Target, a toxin from Hyphomicrobiales (the chain may be one domain of it): MLVNITGDSLSLHGFEWDELKRSVNVQKHGIDFTDAIRVFEDDRAISVRTYSGSDSVRWVTVGLVDGRLVAVIHAQRNDRTRIISARAARNEEHKVYGPP
Binder, a 90-residue minibinder, as it starts out: QEYEIKANGKSERFPLDDKNLEQIKLEILFFIGAVVDDIIDDLDEEEEKKIEAAYEAFAEKIEKSKNLDDILRVAIKYGKLDFGLEVKKQ

Here is the predicted structure of the unmutated complex.
């Protein structure tokens, strides 16, 4: 398996986040970042670059997590992927992803 | 012909013509969607719901547009009011 999905292993191998933002994301969107990172295991996931010329490049990755289509907002930080937020996919994101 | 769109300190350039209408719709919606994602990060649930509803209404208008002139009219009118969107012809 190219990506380890356990929280401990994923933290060690490439993901980071702000713990307060993690808690807020659960409160607002019902999605824990420790679950959201499984979007990167979806071979059909689609990543869209969202910024031009900012201090860091941001991405939205759209894919299935536990059978639901999720959008994960993230940035690359050296050798780690920083998770910024995660939410249910919007209609246009469903259209681009296509049927499961 | 190329247009530049700006909102919330972000900018993107689009080659806009009628032969790529559906692609143009998607690019605009993903751009504004990213602006919305940044805006709602600091909002409470009630304010977030208002902005998400505005986004959904905007997206519906974009999806129903039948040509480039309609898309630009929607983006200029509703994008500016709700998201601070500015459109500049290059």
């Amino acid at each position: 398996m190219l990506v380890n999905i356990t929280g401990d292993s994923l933290s060690l191998h490439g993901f980071e986040w702000d713990e307060l933002k993690r808690s807020v994301n659960v409160q607002k969107h019902g999605i824990d970042f420790t679950d959201a990172i499984r979007v990167f295991e979806d071979d059909r996931a689609i990543s869209v670059r969202t910024y031009s010329g900012s201090d860091s490049v941001r991405w939205v990755t759209v894919g299935l997590v536990d059978g639901r289509l999720v959008a994960v907002i993230h940035a690359q930080r050296n050798d780690r992927t920083r998770i910024i937020s995660a939410r249910a996919a919007r209609n246009e994101e469903h259209k681009v992803y296509g049927p499961p | 012909q190329e247009y530049e769109i700006k909102a919330n300190g972000k900018s993107e350039r689009f080659p806009l013509d009628d032969k790529n209408l559906e692609q143009i719709k998607l690019e605009i919606l993903f751009f504004i969607g990213a602006v919305v994602d940044d805006i709602i990060d600091d909002l409470d649930e009630e304010e977030e719901k208002k902005i998400e509803a505005a986004y959904e209404a905007f997206a519906e208008k974009i999806e129903k547009s039948k040509n480039l002139d309609d898309i630009l009219r929607v983006a200029i009118k509703y994008g500016k009011l709700d998201f601070g969107l500015e459109v500049k012809k290059q």

Every structure and every verdict on binding here is computed; nothing has been measured.

Begin with the site. In the starting model, the binder's first helix does most of the work. Its Leu26, Leu29 and Phe30 lie against target residues Val48, Glu92, Glu93 and Val96. Further along, binder Asp37 forms salt bridges with target Arg87 and Arg90, Asp38 pairs with target Arg58 and hydrogen-bonds to target Tyr51, and Asp41 pairs with target Lys21. The second helix adds Glu48 to target Lys28, Glu52 and Tyr55 to target Arg90, and Glu63 to target Lys95. From a strand, binder Lys10 rests on target Tyr51. The target thus offers a greasy patch ringed by positive charge. Each candidate below is compared with the best design so far, the parent sequence.

With p.Phe30His/p.Asp37Trp/p.Tyr55Asp, the hold of the binder on the target is predicted to loosen greatly, so the parent sequence stays. In the parent, Phe30 fills the greasy patch, Asp37 pairs with target Arg87 and Arg90, and Tyr55 touches target Arg90 and Glu92. The model of this candidate is too uncertain for its new contacts to be read. Losing the acid that faces two arginines is a likely cost, but the three swaps cannot be separated.

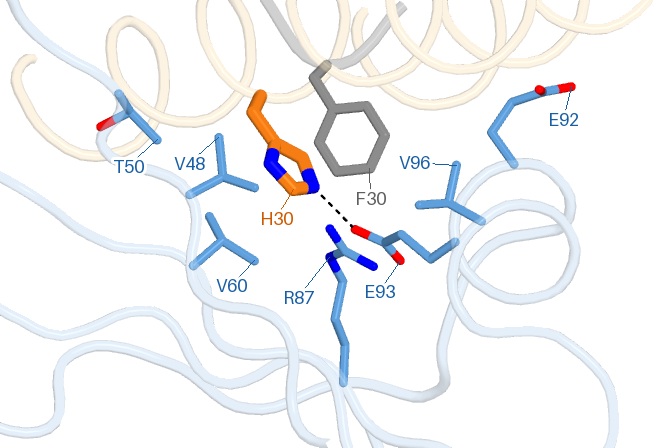
Close-up of p.Phe30His, with the old side chain gray, the new one orange, and target residues including Val48, Glu92, Glu93 and Val96 blue. Throughout, dashed lines are the polar contacts of just the one model drawn; the description keeps to bonds found in a majority of the models.

In terms of binding the target, p.Lys10Asn presumably makes the binder on par with the parent sequence, which is kept. Position 10 sits on the binder's second strand, beside target Tyr51. Lysine and asparagine both rest against that ring in the models. Asparagine is shorter and uncharged but still polar, which may be enough here.

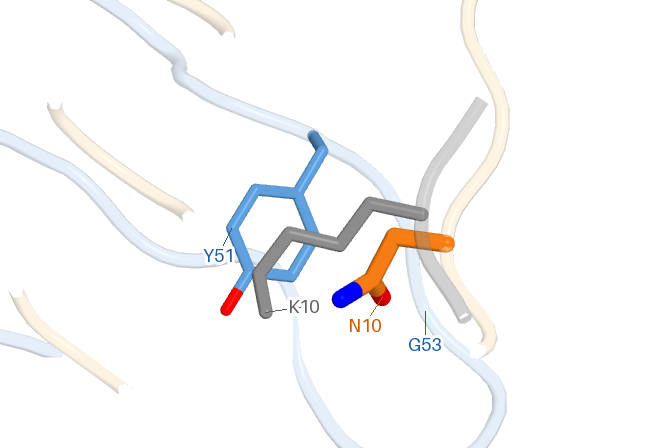
Close-up of p.Lys10Asn beside target Tyr51 and Gly53.

Here is the call for p.Ala34Glu: predicted binding is down, and the parent sequence stays. Ala34 is a small residue in the middle of the first helix, set against target Thr50. Glutamate still touches Thr50. Around it, binder Lys10 gains a hydrogen bond to the backbone of target Tyr51 while binder Asp38 loses its own bond to that residue. The likely problem is bulk where the parent has only a methyl group.

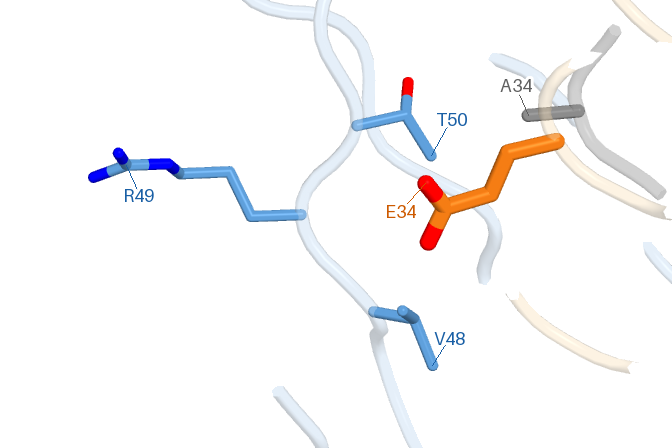
Close-up of p.Ala34Glu near target Val48, Arg49 and Thr50.

With p.Glu12Arg/p.Phe30Leu/p.Glu45Arg, the hold of the binder on the target is predicted to be about unchanged, and the parent sequence is retained. Leu30 keeps contact with target Glu92 and Val96 but gives up Val48 and Glu93, while neighboring Leu26 now reaches Glu92. Arg12 has no steady partner, and Arg45 lies against target Lys28, a residue of like charge. Leucine is still greasy, which may be why position 30 tolerates it in this company.

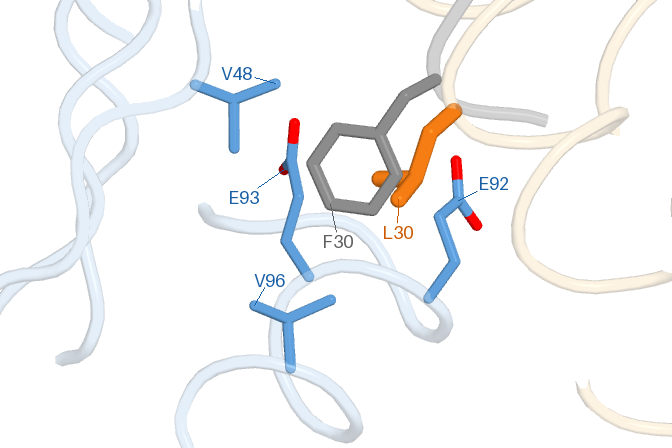
Close-up of p.Phe30Leu with target Val48, Glu92, Glu93 and Val96.

In terms of binding the target, p.Asp41Leu presumably makes the binder superior to the parent sequence, and it becomes the new parent. Position 41 is near the end of the first helix. Aspartate there pairs with target Lys21; leucine gives up that salt bridge and instead lies against target Lys21, Val24, Asn25 and Ser85. The salt bridge between binder Glu52 and target Arg90 also drops out of the model. The larger side chain's wider contact probably outweighs the lost charge pair.

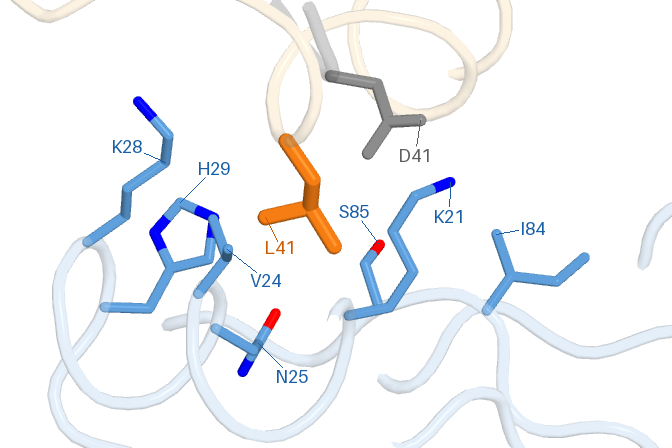
Close-up of p.Asp41Leu among target residues including Lys21, Val24, Asn25 and Ser85.

Here is the call for p.Glu12Lys: predicted binding is flat, so the parent sequence, now carrying Leu41, stands. In this parent, the Glu12 side chain hydrogen-bonds to the backbone of target Ser52. Lysine finds no steady partner, though binder Glu52 regains its salt bridge with target Arg90. The contact made by Glu12 seems to be worth little.

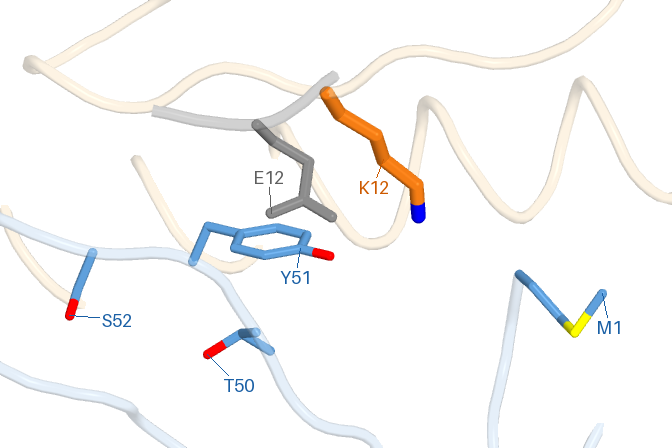
Close-up of p.Glu12Lys near target Met1, Thr50, Tyr51 and Ser52.

With p.Lys10Val, the hold of the binder on the target is predicted to loosen, and the parent sequence is kept. Valine still rests against target Tyr51, just as lysine does, so the list of contacts does not explain the drop. What valine lacks is any polar group, and asparagine, which has one, held level here. Polarity may therefore matter at this position.

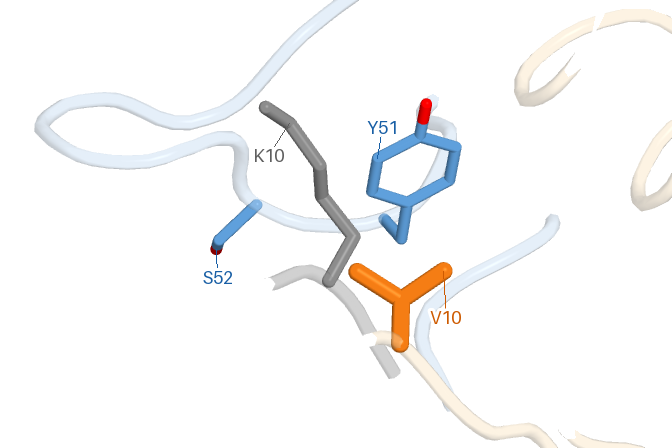
Close-up of p.Lys10Val beside target Tyr51 and Ser52.

In terms of binding the target, p.Asp38Asn presumably makes the binder inferior to the parent sequence, which remains in place. Asp38, on the first helix, pairs with target Arg58 and hydrogen-bonds to target Tyr51. Asparagine has nearly the same shape; it keeps a hydrogen bond to Arg58 and touches target Ser52, but the bond to Tyr51 is gone. The missing negative charge opposite an arginine is the likely reason.

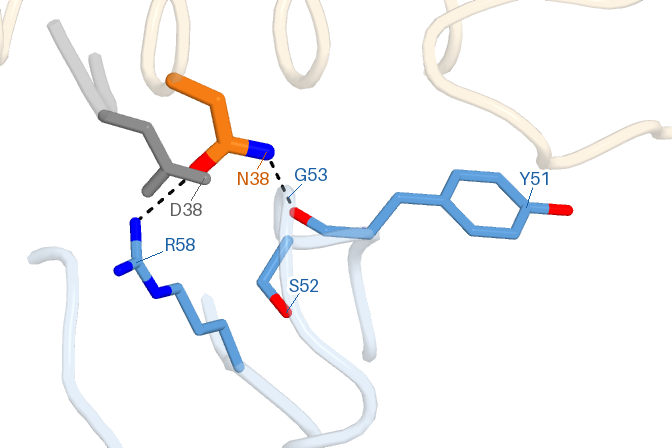
Close-up of p.Asp38Asn with target Tyr51, Ser52, Gly53 and Arg58.

Here is the call for p.Ala34Val/p.Tyr55Trp/p.Glu63Ala: predicted binding is far down, and the parent sequence stays. Val34 touches target Thr50 and Arg58, but the backbone hydrogen bond from position 34 to target Tyr51 disappears. Trp55 keeps target Arg90 and loses Glu92, along with the hydrogen bond tyrosine made there. Ala63 cannot pair with target Lys95 as glutamate did. Extra bulk at position 34 may again be part of the trouble, though the swaps came together and none can be blamed alone.

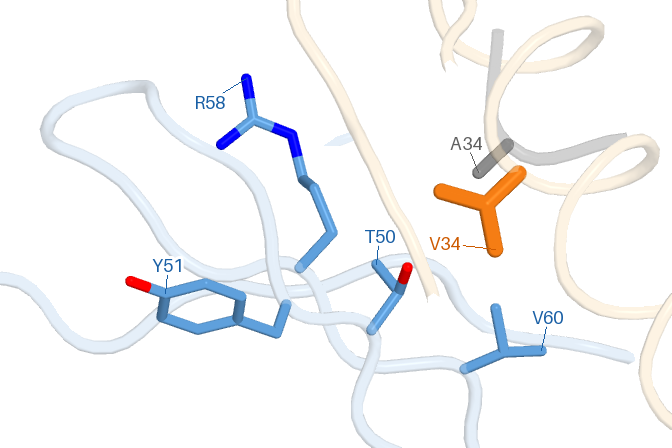
Close-up of p.Ala34Val near target Thr50, Tyr51, Arg58 and Val60.

With p.Asp38Ala, the hold of the binder on the target is predicted to loosen, so the parent sequence is retained. Alanine makes only slight contact with target Tyr51 and Arg58. Elsewhere, binder Glu12 reaches target Thr50, Phe30 reaches Val60, and Asp37 adds contact with Arg87, yet these gains do not make up the difference. As with asparagine, the acid facing Arg58 is missing, and that is the simplest explanation.

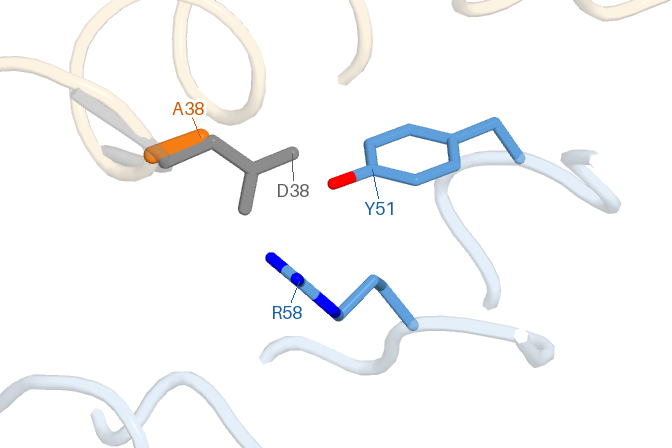
Close-up of p.Asp38Ala with target Tyr51 and Arg58.

In terms of binding the target, p.Arg13Leu/p.Leu26Met/p.Leu41Glu presumably makes the binder on par with the parent sequence, which is kept. Position 13 has no steady contact before or after. Met26 trades target Val96 for Lys95 and keeps Glu92. Glu41 exchanges leucine's contacts for salt bridges with target Lys21 and Arg58, and also touches Ile84. Like leucine, glutamate is larger than the original aspartate, so reach may matter more than greasiness here, though the other two swaps blur the comparison.

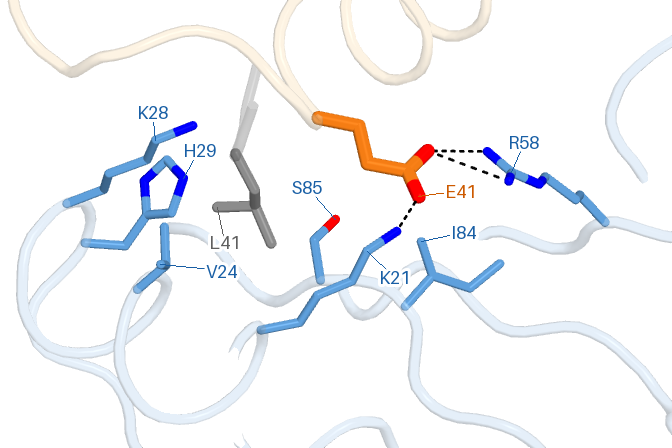
Close-up of p.Leu41Glu among target residues including Lys21, Arg58, Ile84 and Ser85.

Here is the call for p.Leu29Tyr/p.Asp37Lys/p.Asp42Ser: predicted binding is far down, and the parent sequence stands. In the parent, Leu29 lies against target Glu92, Asp37 pairs with target Arg87 and Arg90, and Asp42 pairs with target Lys21. The candidate's own pose is too unsure to interpret. Lysine at 37 would set positive charge against two arginines, a plausible source of repulsion, but the result belongs to all three swaps.

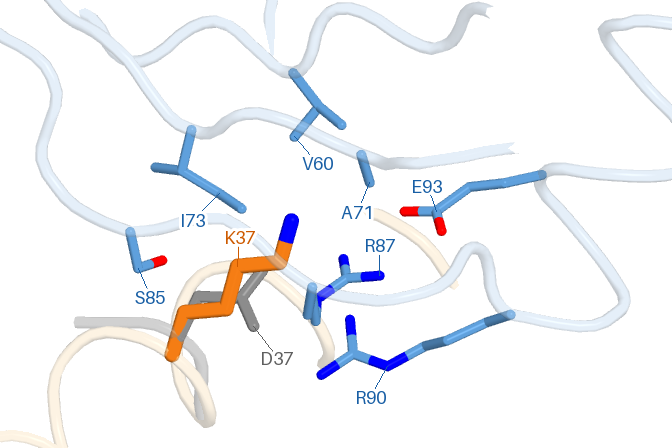
Close-up of p.Asp37Lys, the variant laid onto the earlier design's pose, with target residues including Ile73, Arg87 and Arg90.

With p.Phe30Tyr/p.Gly33Ala/p.Asp37Ser, the hold of the binder on the target is predicted to loosen greatly, and the parent sequence stays. Phe30 sits in the greasy patch, the backbone of Gly33 hydrogen-bonds to target Arg90, and Asp37 pairs with target Arg87 and Arg90. No trustworthy pose shows what replaces these contacts. Serine cannot supply the charge that aspartate did, which probably hurts, but the swaps are not separable.

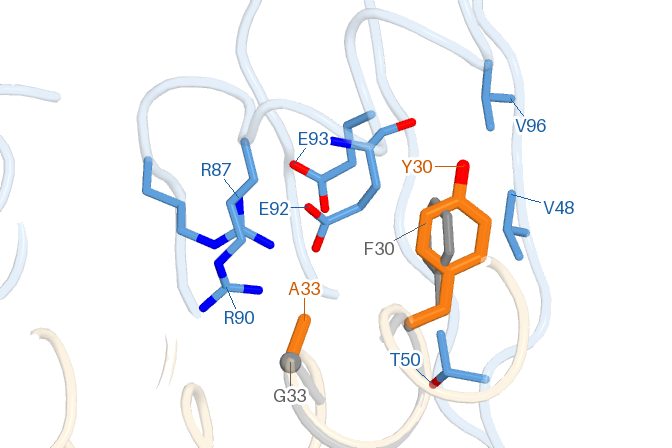
Close-up of p.Phe30Tyr and p.Gly33Ala, the variant laid onto the earlier design's pose, with target residues including Val48, Arg90, Glu92 and Val96.

In terms of binding the target, p.Glu12His presumably makes the binder about equal to the parent sequence, which is kept. Histidine leaves target Ser52 and rests against target Tyr51 instead, while binder Asp38 loses its hydrogen bond to Tyr51 in the model. Position 12 again appears tolerant, whatever the charge or shape of its side chain.

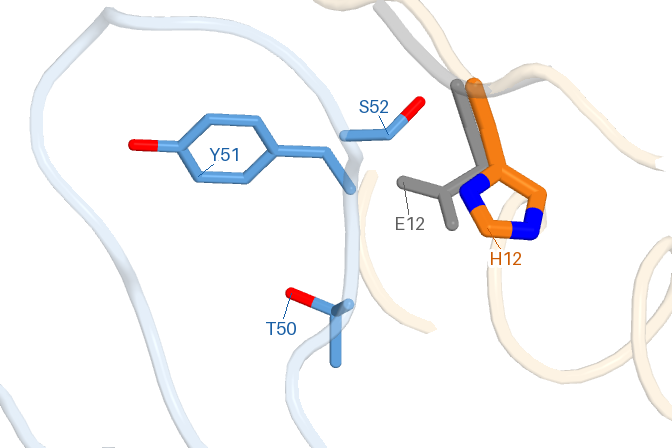
Close-up of p.Glu12His near target Thr50, Tyr51 and Ser52.

Here is the call for p.Leu26Glu/p.Gly33Ala/p.Val35Asp: predicted binding is far down, so the parent sequence remains. Glu26 still touches target Val96 but leaves Glu92. Position 33 loses its backbone hydrogen bond to target Arg90, and position 35 loses the one to target Tyr51. Binder Glu52 does regain its salt bridge with Arg90. Placing an acid near target Glu92 is a likely penalty, one of several possible here.

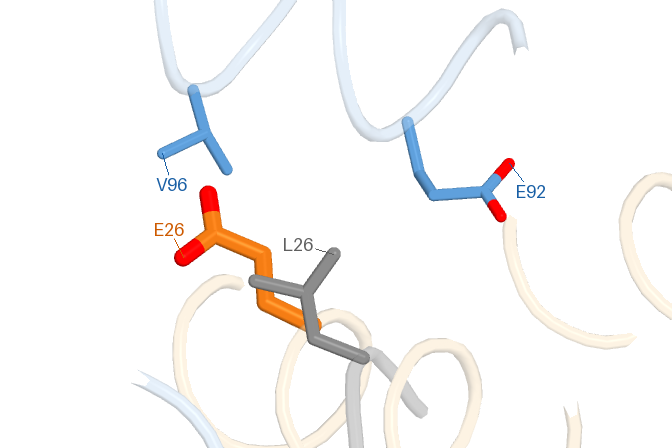
Close-up of p.Leu26Glu with target Glu92 and Val96.

With p.Leu43Lys/p.Glu45Gln/p.Glu63Met, the hold of the binder on the target is predicted to tighten, and this candidate becomes the parent sequence. Position 43, in the loop between the helices, keeps its backbone hydrogen bond to target Lys28. Gln45 only grazes target Gln27 and Lys28. On the second helix, Met63 swaps a salt bridge with target Lys95 for contact along that same residue. Binder Glu52 pairs with target Arg90 again, while Phe30 loses Glu92. These contacts do not reveal which swap helps.

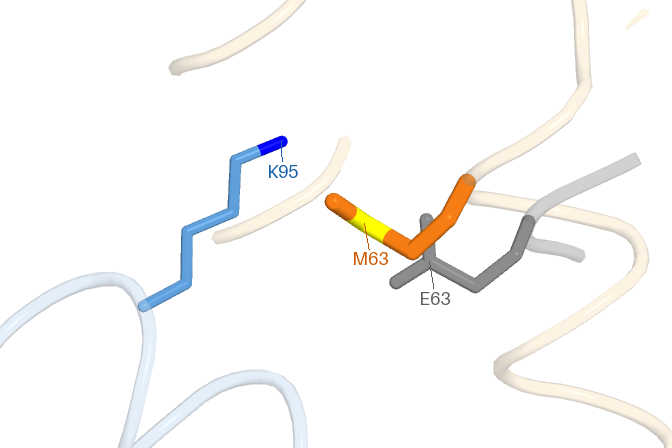
Close-up of p.Glu63Met beside target Lys95.

In terms of binding the target, p.Lys64Ala presumably makes the binder on par with the parent sequence, which is retained. Position 64 is on the second helix and has no steady target contact with either residue. Its neighbor Met63 loses contact with target Lys95 in this model, yet the prediction holds level, so that contact may not be essential. A side chain that does not meet the target has little direct binding to lose.

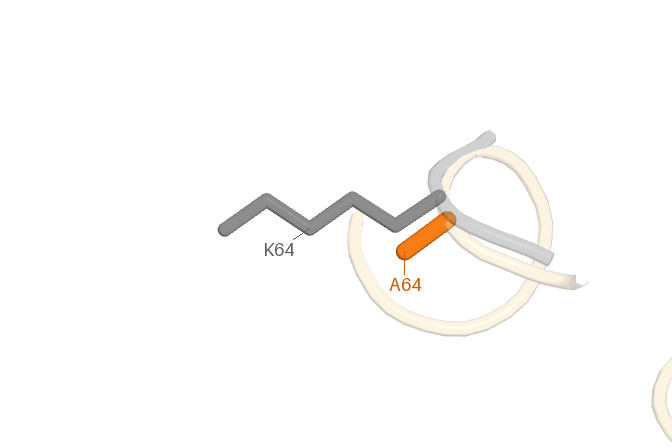
Close-up of p.Lys64Ala, where no target residue is close enough to be drawn.

The best design overall therefore carries p.Asp41Leu/p.Leu43Lys/p.Glu45Gln/p.Glu63Met, and is predicted to bind better than the starting one: QEYEIKANGKSERFPLDDKNLEQIKLEILFFIGAVVDDIILDKDQEEEKKIEAAYEAFAEKIMKSKNLDDILRVAIKYGKLDFGLEVKKQ

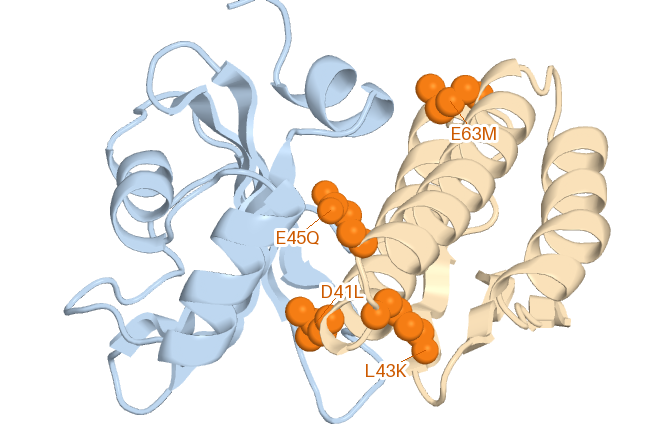
The whole final complex, with the target pale blue, the binder pale orange, and the side chains that differ from the start shown as orange spheres.

What does this target want from a binder? The predictions favor a first helix that is greasy at one end and acidic further along. Positions 26, 29 and 30 face target Val48, Glu92 and Val96. Leucine or methionine at 26 and phenylalanine or leucine at 30 appear acceptable, while the candidates with a more polar residue at either position did far worse, always alongside other swaps.

The clearest lesson is at position 38: keep aspartate opposite target Arg58, since asparagine and alanine each lowered the prediction on their own. Aspartate at 37, facing target Arg87 and Arg90, is probably just as valuable, though every test there came with other changes. Position 34 favors small alanine: glutamate alone was worse, and valine failed in a group. Glycine at 33 is also safest left alone, on similarly mixed evidence.

At position 41, leucine beat aspartate directly, and glutamate held level with leucine in a group, so a side chain with more reach seems to suit the surface around target Lys21. Position 10, beside target Tyr51, favors something polar over valine. Tyrosine at 55 is best kept, with the caution that its replacements were never tested alone. Position 12 is forgiving, and 64 accepts alanine.

Finally, do not judge a design by counting contacts. The salt bridge between binder Glu52 and target Arg90 vanished in one improved candidate and returned in another, and several lost contacts cost nothing in the predictions.